# Minibinder mutations against a *Paxillus involutus* retrotransposon gag domain-containing protein

The target is a retrotransposon gag domain-containing protein from *Paxillus involutus* ATCC 200175.

Target sequence: MSERPTELKVGTPIHFDGSPNDASRWLHSVIAYISINDRIYTSDNKKIILALSFMSKGSAATWAEAAYENAAELENFGTWKDFQEDFKRTFVTKDVKATAIAKLSSLTQSGCGSLEKFNAEFRLLAHRSTVNSQGALIEWYLRALHPSISTQILRMDKTPESLEGWIAKAEHFNVQNERIKSLRQGRPFFNNPPSNSSRRRDPYAMDVDAIRLSPSQRADYMKKGLCFVCGKNGHRSSDHKGKTSFDKPSTPSIPKVRKTEIPSPTDPISAYAAELKKKNVSQKEILNVLKTCFAEEEEEGTDEEQVPVSRVSLASSF

Starting binder: SRFLRDRSGRPPPSPEEAQRVFRALLEVNLDMKERAEARGDAEALDVLRRAAEMIRILARLLRRAQ

Here is the predicted structure of the unmutated complex.
């Protein structure tokens, strides 16, 4: 019939509060929702505004309000790609780095219960910290090790010069200490290969987080640039622009702009109210909320004291 | 500066009600702006510009109401 994009209310994002524990998962839920509704969210502004409208709590609301303050007439939010990167810097990467550094300074082998668990946790935190100085990493590792192991490593003729070298020697001496303990107890010595317990999947932890979308869908989305790019990737920008840069929520029966009353689209306030009615928002609700806006504007911005009569007229017309 | 405004005796809007209205205003504004630009309707664009100012104020109020 007529091409009317219907929004699929599947996987609607939750309202984000700025929690770093949820930030990456939340962003992926927004990306997925946009992808499912790509006929509606065809421009970067629309995608960004969708994300901002679900940033309604805590530090997310503060950040979103700043974005609305800077975007005249709800435009010029920048690109969807830049928004995602700014979001990650604000809520994901910065908090993750700071948290990892703090945890590195307090982590101990004793607190982890085993050297294997300690090494796995230390590697993960070192990765998240983005600290690459081997000297700094070694100093943290050395201070966190149990003295019985760190002393053995420090007595070597040449101490390891890298974190991985320190980890390898720590694992070696841990095995030797278990052999010595077995000999003192008179127990038969047996192999306890460190690789048996040190086969970590920590690299896979990142992979798991990265594949919220199926790998094939994600690869298609990124490589073709069809769903990810809105007019940036030249290839399909003309197709993209012709069908997807805008919603085509036009009346289904062709340009009958406003056939009602015959008059014309010269009654934009009535048109606005009619569209709001389609969103199941009553006139009373609109008026109640807008009166709050007028009261707040009076309290905050006195230099803007001549509230335009048009705002009052607009609210009243609903 | 809260949603509560008692001068008129009206019940104050709940945060949920305000959020619903905010989202509806935003979506309609975006959609109608596209259509008004396509037909060169300066009067409609002016109404939508003024509505955008109200939407920005509402966003600020919603942030503070948390």
């Amino acid at each position: 019939m007529s091409e009317r994009p219907t929004e699929l209310k599947v996987g609607t994002p939750i309202h984000f509060d700025g929690s770093p524990n949820d930030a990456s998962r939340w962003l992926h839920s927004v990306i997925a929702y946009i992808s499912i509704n790509d006929r509606i969210y065809t421009s970067d502004n629309k995608k960004i505004i969708l994300a901002l409208s679900f940033m309604s709590k805590g530090s997310a609301a503060t950040w979103a309000e700043a974005a609305y303050e800077n975007a005249a007439e709800l435009e010029n939010f920048g690109t969807w790609k830049d928004f995602q990167e700014d979001f990650k810097r604000t809520f994901v990467t910065k908090d993750v780095k700071a948290t990892a550094i703090a945890k590195l300074s307090s982590l101990t082998q004793s607190g982890c219960g085993s050297l294997e668990k300690f090494n796995a946790e230390f590697r993960l935190l070192a990765h998240r910290s983005t600290v690459n100085s081997q000297g700094a990493l070694i100093e943290w590792y050395l201070r966190a090790l149990h003295p019985s192991i760190s002393t053995q490593i420090l007595r070597m003729d040449k101490t390891p010069e890298s974190l991985e070298g320190w980890i390898a020697k720590a694992e070696h001496f841990n095995v030797q200490n278990e052999r010595i303990k077995s000999l003192r107890q008179g127990r038969p010595f047996f192999n306890n290969p460190p690789s048996n317990s040190s086969r970590r999947r920590d690299p896979y932890a990142m992979d798991v987080d990265a594949i919220r979308l199926s790998p094939s869908q994600r690869a298609d989305y990124m490589k073709k640039g069809l769903c990810f790019v809105c007019g940036k990737n030249g290839h399909r920008s003309s197709d993209h622009k012709g069908k997807t840069s805008f919603d085509k929520p036009s009346t289904p029966s062709i340009p009958k702009v406003r056939k009602t009353e015959i008059p014309s689209p010269t009654d934009p306030i009535s048109a606005y109210a009619a569209e709001l009615k389609k969103k199941n928002v009553s006139q009373k609700e609109i008026l109640n909320v807008l009166k709050t806006c007028f009261a707040e504007e009076e309290e905050e911005g006195t230099d803007e004291e001549q509230v335009p009569v048009s705002r009052v007229s607009l609210a009243s017309s609903f | 500066s809260r949603f509560l405004r008692d001068r008129s005796g009206r019940p104050p809007p709940s945060p949920e009600e305000a959020q619903r209205v905010f989202r509806a205003l935003l979506e309609v504004n975006l959609d109608m702006k596209e259509r008004a630009e396509a037909r060169g309707d300066a009067e409609a664009l002016d109404v939508l510009r003024r509505a955008a100012e109200m939407i920005r104020i509402l966003a600020r109020l919603l942030r503070r109401a948390q």

All structures and binding effects here are computed by a model rather than measured.

## Step 1: lysine 33 to arginine

The verdict on this variant is a predicted impaired binder. Binder Lys33, in helix 1, forms salt bridges with target Glu73 and Glu75. Arginine keeps the charge, yet the model can no longer place the binder with confidence. Its broader guanidinium group may fit poorly here. The starting design remains the incumbent, the best design so far.

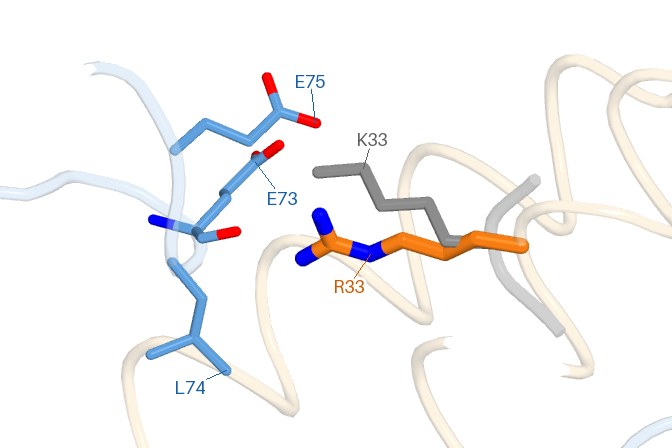
Lysine 33 to arginine, overlaid on the earlier pose near target Glu73, Leu74 and Glu75, with the old side chain gray, the new one orange and target residues blue. Dashes in these pictures mark polar contacts in a single prediction; a bond that most other predictions lack is treated as absent in the text.

## Step 2: glutamine 19 to arginine

Scored against the target, this variant shows a large gain in predicted affinity. Gln19, in helix 1, lies against target His15 and Ser56, whereas Arg19 forms a salt bridge with target Glu65.

The pose shifts. Binder Phe22, Arg23 and Leu26 gain contacts with target Ala72, Tyr68 and Ala71, respectively. Leu26 leaves target Ile49 and Leu74, and binder Arg20 loses its hydrogen bond to the backbone of target Asn280. The new charge pair plausibly anchors helix 1 in a better position. This variant becomes the incumbent.

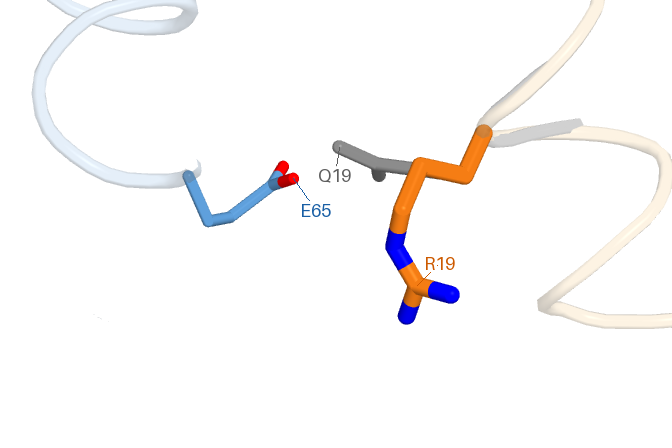
Glutamine 19 to arginine beside target Glu65, with the old binder laid onto the new pose.

## Step 3: arginine 2 to tyrosine, alanine 24 to valine, glutamate 37 to phenylalanine, alanine 51 to valine

With these mutations, predicted binding weakens sharply. Tyr2 gives up a marginal loop contact with target Glu296, and position 37 has no steady partner before or after. The valines keep the alanines' partners: target Lys279 and Val281 at position 24, and target Tyr272 at position 51.

Their branched side chains may nevertheless crowd the interface. The pose moves, and despite some new contacts, binder Glu27 loses its salt bridge to target Lys279 and binder Pro11 its backbone hydrogen bond to target Asn288. The incumbent stays.

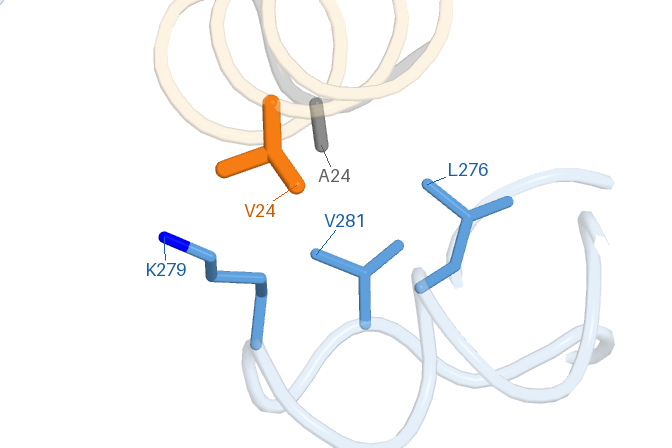
Alanine 24 to valine with target Leu276, Lys279 and Val281.

## Step 4: arginine 20 to tyrosine, asparagine 29 to methionine, arginine 56 to leucine, arginine 63 to lysine

The model rates this variant a much poorer binder and finds no reliable pose. In the incumbent, Arg20 pairs with target Glu285, Asn29 hydrogen-bonds to target Tyr272, and Arg56, in helix 2, pairs with target Glu75. Arg63 only grazes target Glu69. Removing two positive charges and an amide from these polar contacts is a likely cost, though no single mutation can be blamed. The set is discarded.

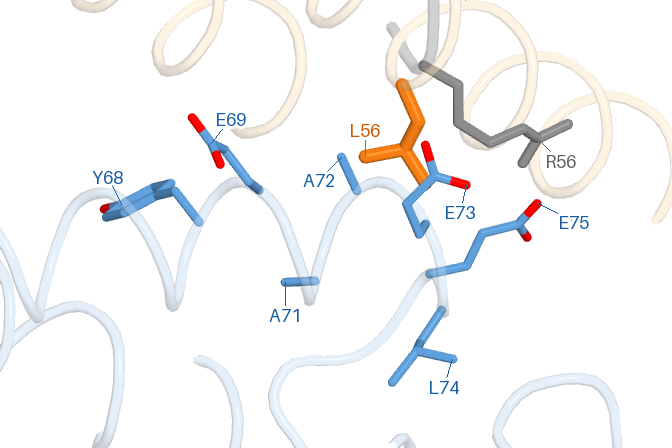
Arginine 56 to leucine, overlaid on the earlier pose near target Ala72, Glu73 and Glu75.

## Step 5: arginine 10 to lysine, glutamate 17 to glutamine, alanine 51 to proline, arginine 56 to isoleucine

This variant suffers a large loss in predicted affinity. Lys10 drops the loop's contact with target Lys291. Gln17 removes a like-charge pairing with target Glu285 but makes only slight contact. Ile56 still touches target Glu75 without the salt bridge, and Pro51 stays against target Tyr272 but may distort helix 2.

In the shifted pose, hydrogen bonds from binder Pro11 to target Asn288 and from binder Asn29 to target Tyr272 disappear. The incumbent is kept.

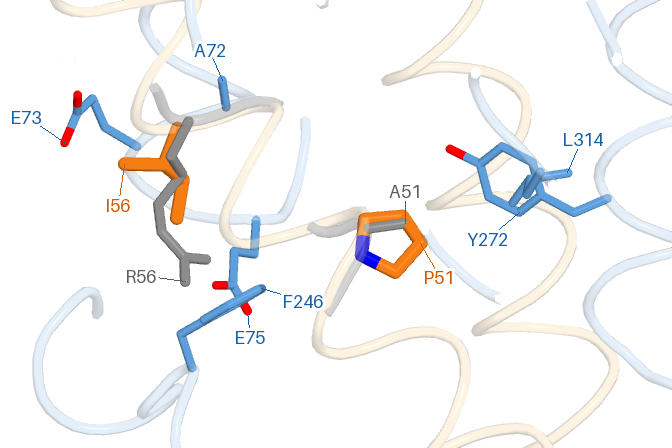
Arginine 56 to isoleucine and alanine 51 to proline, with target residues including Glu73, Glu75 and Tyr272.

## Step 6: arginine 23 to leucine, valine 28 to phenylalanine, methionine 32 to glutamine, glutamate 43 to aspartate

With this set, modelled binding is far weaker and the pose uncertain. Binder Val28 nestles among target Tyr272, Glu275, Leu276 and Lys279, where a phenyl ring may not fit. Gln32 puts a polar amide where methionine covers target Ala271 and Tyr272. The other two mutations shorten side chains that rest on target Tyr68 (position 23) and Pro268 (position 43). None is carried forward.

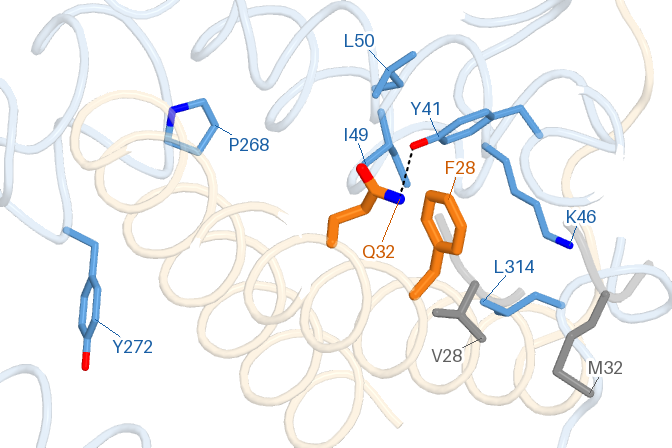
Valine 28 to phenylalanine and methionine 32 to glutamine, with target residues including Ile49, Pro268 and Tyr272.

## Step 7: arginine 23 to leucine, leucine 25 to isoleucine, arginine 39 to leucine, alanine 52 to arginine

The predicted verdict is a severely impaired binder, with no dependable placement. Binder Leu25 lies against target Tyr272 and Leu276, and isoleucine's branching near the backbone could spoil that fit. Arg52 could in principle pair with target Glu75, but needs much more room than the alanine touching it. Leu23 again replaces the arginine on target Tyr68, while Arg39 has no steady contact to lose. The incumbent stands.

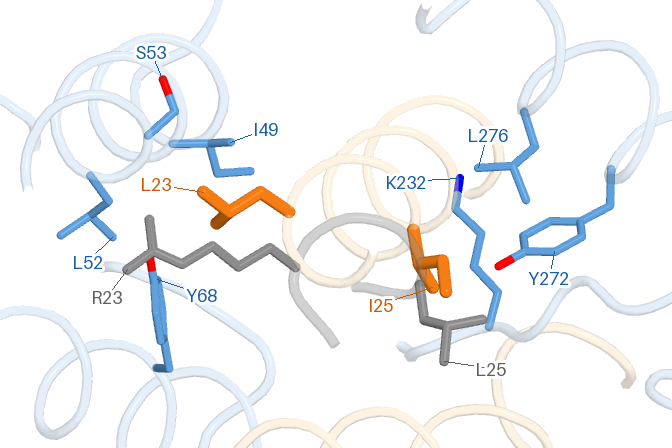
Arginine 23 to leucine and leucine 25 to isoleucine, with target residues including Tyr68, Tyr272 and Leu276.

## Step 8: proline 13 to asparagine, glutamate 27 to aspartate, glutamate 37 to serine, alanine 51 to methionine

Against the target, this variant shows a steep drop in computed affinity and cannot be placed confidently. Binder Pro13 seats the N-terminal loop on target Asn288, Val289 and Thr292, and asparagine lacks its rigid ring. Glu27 both hydrogen-bonds to target Tyr68 and pairs with target Lys279, a reach that aspartate may be too short to match. Met51 adds bulk beside target Tyr272, while position 37 lacks a steady partner. The set is dropped.

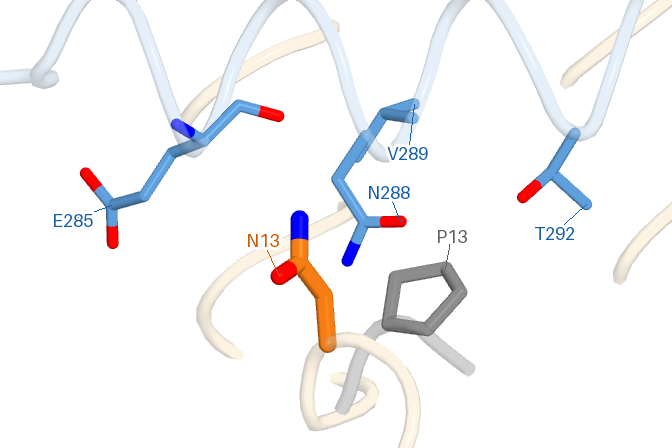
Proline 13 to asparagine, overlaid on the earlier pose near target Asn288, Val289 and Thr292.

## Step 9: glutamate 17 to arginine, arginine 20 to lysine, arginine 23 to glutamate, valine 28 to tyrosine

With these mutations, binding is predicted to weaken greatly, and no trustworthy pose emerges. Arg17 and Lys20 both suit nearby target Glu285 in charge. However, Glu23 reverses the charge next to target Tyr68, and Tyr28 brings another large ring into the valine's site by target Tyr272 and Leu276. Either could outweigh any electrostatic benefit. The incumbent remains.

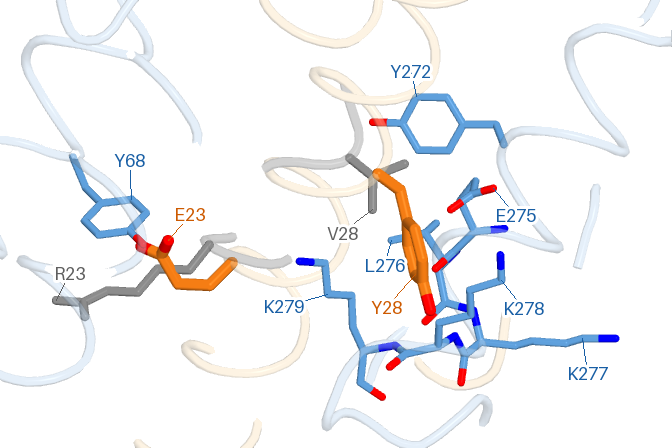
Valine 28 to tyrosine and arginine 23 to glutamate, overlaid on the earlier pose near target Tyr68, Tyr272 and Leu276.

## Step 10: leucine 25 to arginine, alanine 44 to aspartate, alanine 52 to isoleucine, leucine 61 to proline

The model judges this a heavily impaired binder and leaves its position unresolved. Arg25 and Asp44 put charges into largely nonpolar contacts, with target Tyr272 and Leu276 and with target Pro268, respectively. Ile52 adds bulk against target Glu75. Pro61 replaces the leucine on target Cys293 and probably disrupts helix 2. All four are set aside.

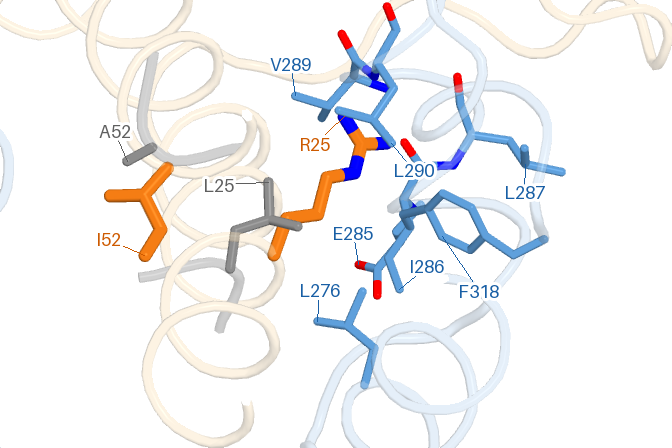
Leucine 25 to arginine and alanine 52 to isoleucine, overlaid on the earlier pose near target Leu276, Ile286 and Val289.

## Step 11: arginine 20 to leucine, arginine 23 to alanine, glutamate 27 to tyrosine, leucine 30 to proline

This variant registers a large loss in predicted affinity, without a credible pose. Leu20 and Tyr27 cannot form the incumbent's salt bridges to target Glu285 and Lys279, and Ala23 offers little surface to target Tyr68. Pro30 replaces a leucine lying on target Glu75, Asn76 and Phe77 and may kink helix 1. The incumbent is unchanged.

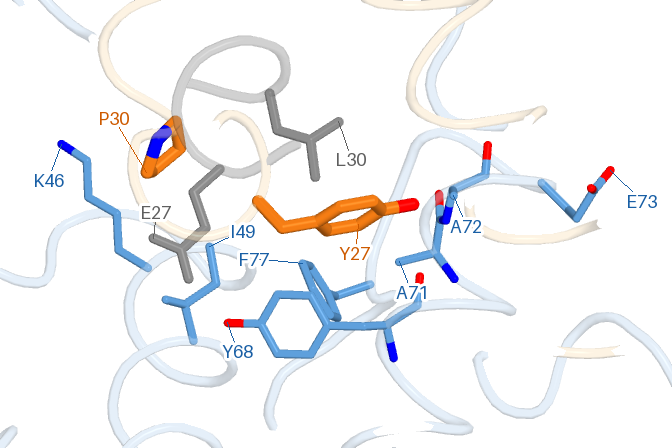
Glutamate 27 to tyrosine and leucine 30 to proline, overlaid on the earlier pose near target Ile49, Tyr68 and Phe77.

## Step 12: lysine 33 to arginine

With this mutation, now made alongside Arg19, predicted binding falls sharply. The incumbent's Lys33 pairs with target Glu75, and the arginine variant again has no well-defined pose. Two backgrounds thus suggest that shape matters here as well as charge, although the contacts do not show why. Lysine is retained.

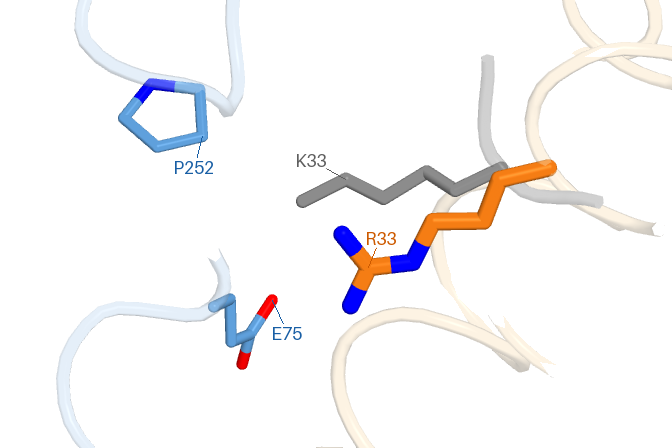
Lysine 33 to arginine, overlaid on the earlier pose near target Glu75 and Pro252.

## Step 13: arginine 20 to lysine

The predicted verdict is a roughly equivalent binder. Lys20 preserves the salt bridge to target Glu285, touches target Val281 and hydrogen-bonds to the backbone of target Asn280. Binder Leu25 also picks up target Phe318, but the additions bring no clear benefit. Either basic residue appears to serve, so the loss in step 9 probably involves the other mutations there. The incumbent keeps Arg20.

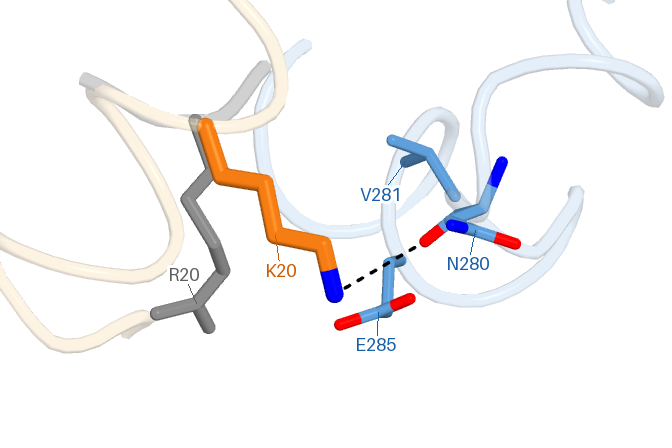
Arginine 20 to lysine with target Asn280, Val281 and Glu285.

## Step 14: phenylalanine 22 to histidine

Scored against the target, this variant loses much of its predicted affinity. Phe22, in helix 1, spans target Tyr68 and Ala72, whereas the smaller, more polar histidine reaches only Tyr68.

The pose shifts, and binder Arg2 gains a salt bridge to target Glu296. However, binder Arg19 no longer packs against target Glu65, and the hydrogen bonds to target Asn288 and Tyr272 from binder Pro11 and Asn29 break. The phenyl ring seems to help seat the whole helix, and it is kept.

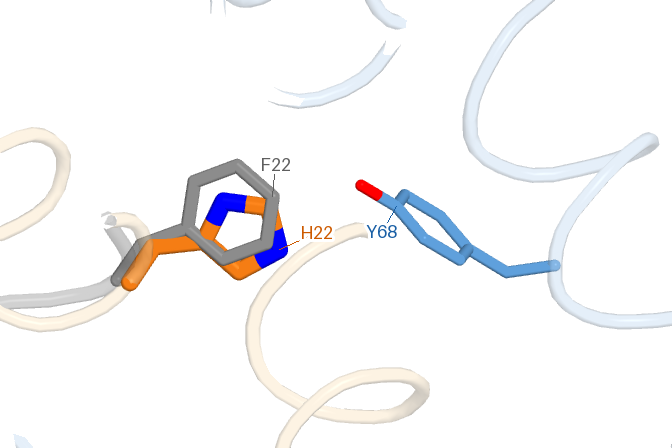
Phenylalanine 22 to histidine beside target Tyr68, with the old binder laid onto the new pose.

## Step 15: arginine 20 to valine

With valine here, modelled binding weakens markedly and the pose becomes unreliable. Valine is short, uncharged and less suited to a helix, and cannot pair with target Glu285. Given that lysine is tolerated, the position appears to need a long, positive side chain. This also fits the losses with tyrosine and leucine in steps 4 and 11. The incumbent stays.

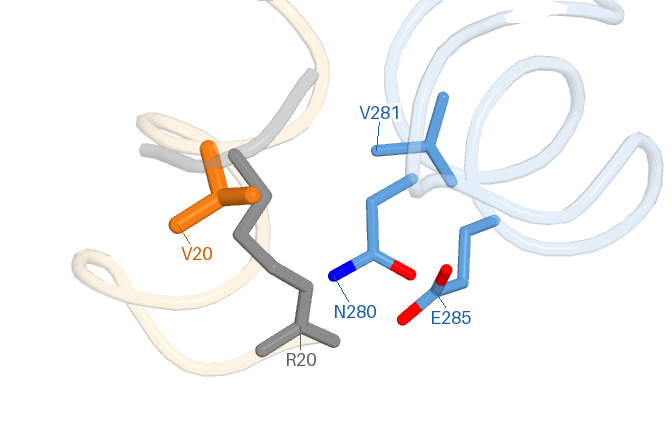
Arginine 20 to valine, overlaid on the earlier pose near target Asn280, Val281 and Glu285.

## Step 16: glutamate 17 to lysine, arginine 56 to methionine, isoleucine 57 to glycine, arginine 63 to serine

The model rates this variant a far weaker binder and does not settle on a pose. Lys17 should complement target Glu285, but Met56 cannot keep the salt bridge to target Glu75. Ile57 has no steady target contact, though glycine there could loosen helix 2. Ser63 replaces an arginine that only brushes target Glu69. The effects cannot be separated, and the set is discarded.

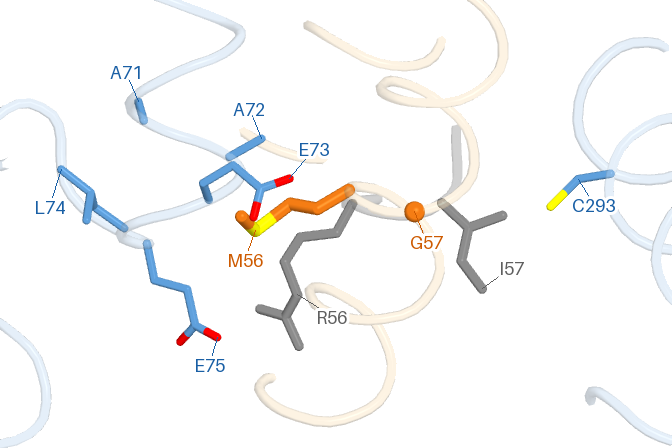
Arginine 56 to methionine and isoleucine 57 to glycine, overlaid on the earlier pose near target Glu73, Glu75 and Cys293.

## Step 17: aspartate 6 to serine, serine 8 to glycine, proline 15 to leucine, leucine 61 to phenylalanine

This variant shows a gain in predicted affinity. Loop positions 6 and 8 and helix 1 position 15 make no steady target contact before or after. In helix 2, Phe61 keeps the leucine's contact with target Cys293 and extends to target Glu296. The broader ring is a plausible contributor, but it is not tested alone, and the other mutations could act through the binder's conformation. All four enter the new incumbent.

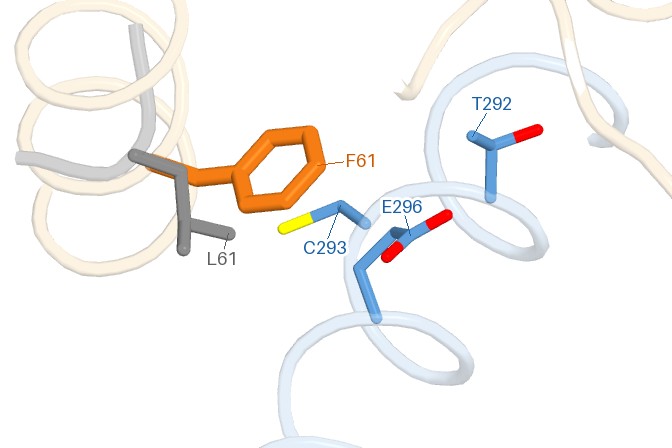
Leucine 61 to phenylalanine with target Thr292, Cys293 and Glu296.

## The best design

The step 17 variant is the best overall, with a confidently modelled interface and far better predicted binding than the start. It carries Arg19 from step 2, together with Ser6, Gly8, Leu15 and Phe61.

Final binder: SRFLRSRGGRPPPSLEEARRVFRALLEVNLDMKERAEARGDAEALDVLRRAAEMIRILARFLRRAQ

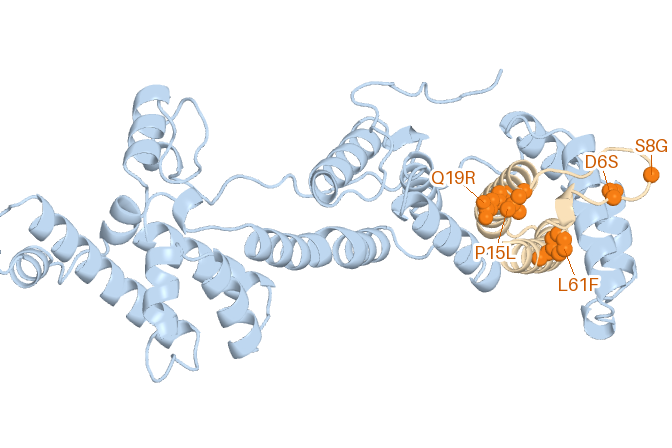
The final complex, with the target pale blue, the binder pale orange and side chains that differ from the start as orange spheres.

## What the target wants from a binder

The predictions favor a helix 1 that combines nonpolar packing with well-placed charges. Single mutations give the firmest evidence: arginine at binder position 19 for target Glu65, arginine or lysine at 20 for target Glu285, phenylalanine at 22 for target Tyr68 and Ala72, and lysine rather than arginine at 33 for target Glu75.

Grouped mutations support the remaining preferences more tentatively. Binder Leu25, Val28 and Met32 supply fitted nonpolar side chains around target Tyr272, with small alanines at 24, 51 and 52. Binder Glu27 links target Tyr68 and Lys279, Arg23 rests on target Tyr68, and Arg56 adds positive charge at target Glu75. Toward the binder's ends, Pro13 holds the loop against target Asn288 and Val289, and an aromatic ring at 61 suits target Cys293 and Glu296.

The predictions argue against removing the charge at binder positions 20 or 56, putting large rings at 28, adding charge to nonpolar contacts, and introducing proline or glycine within the helices.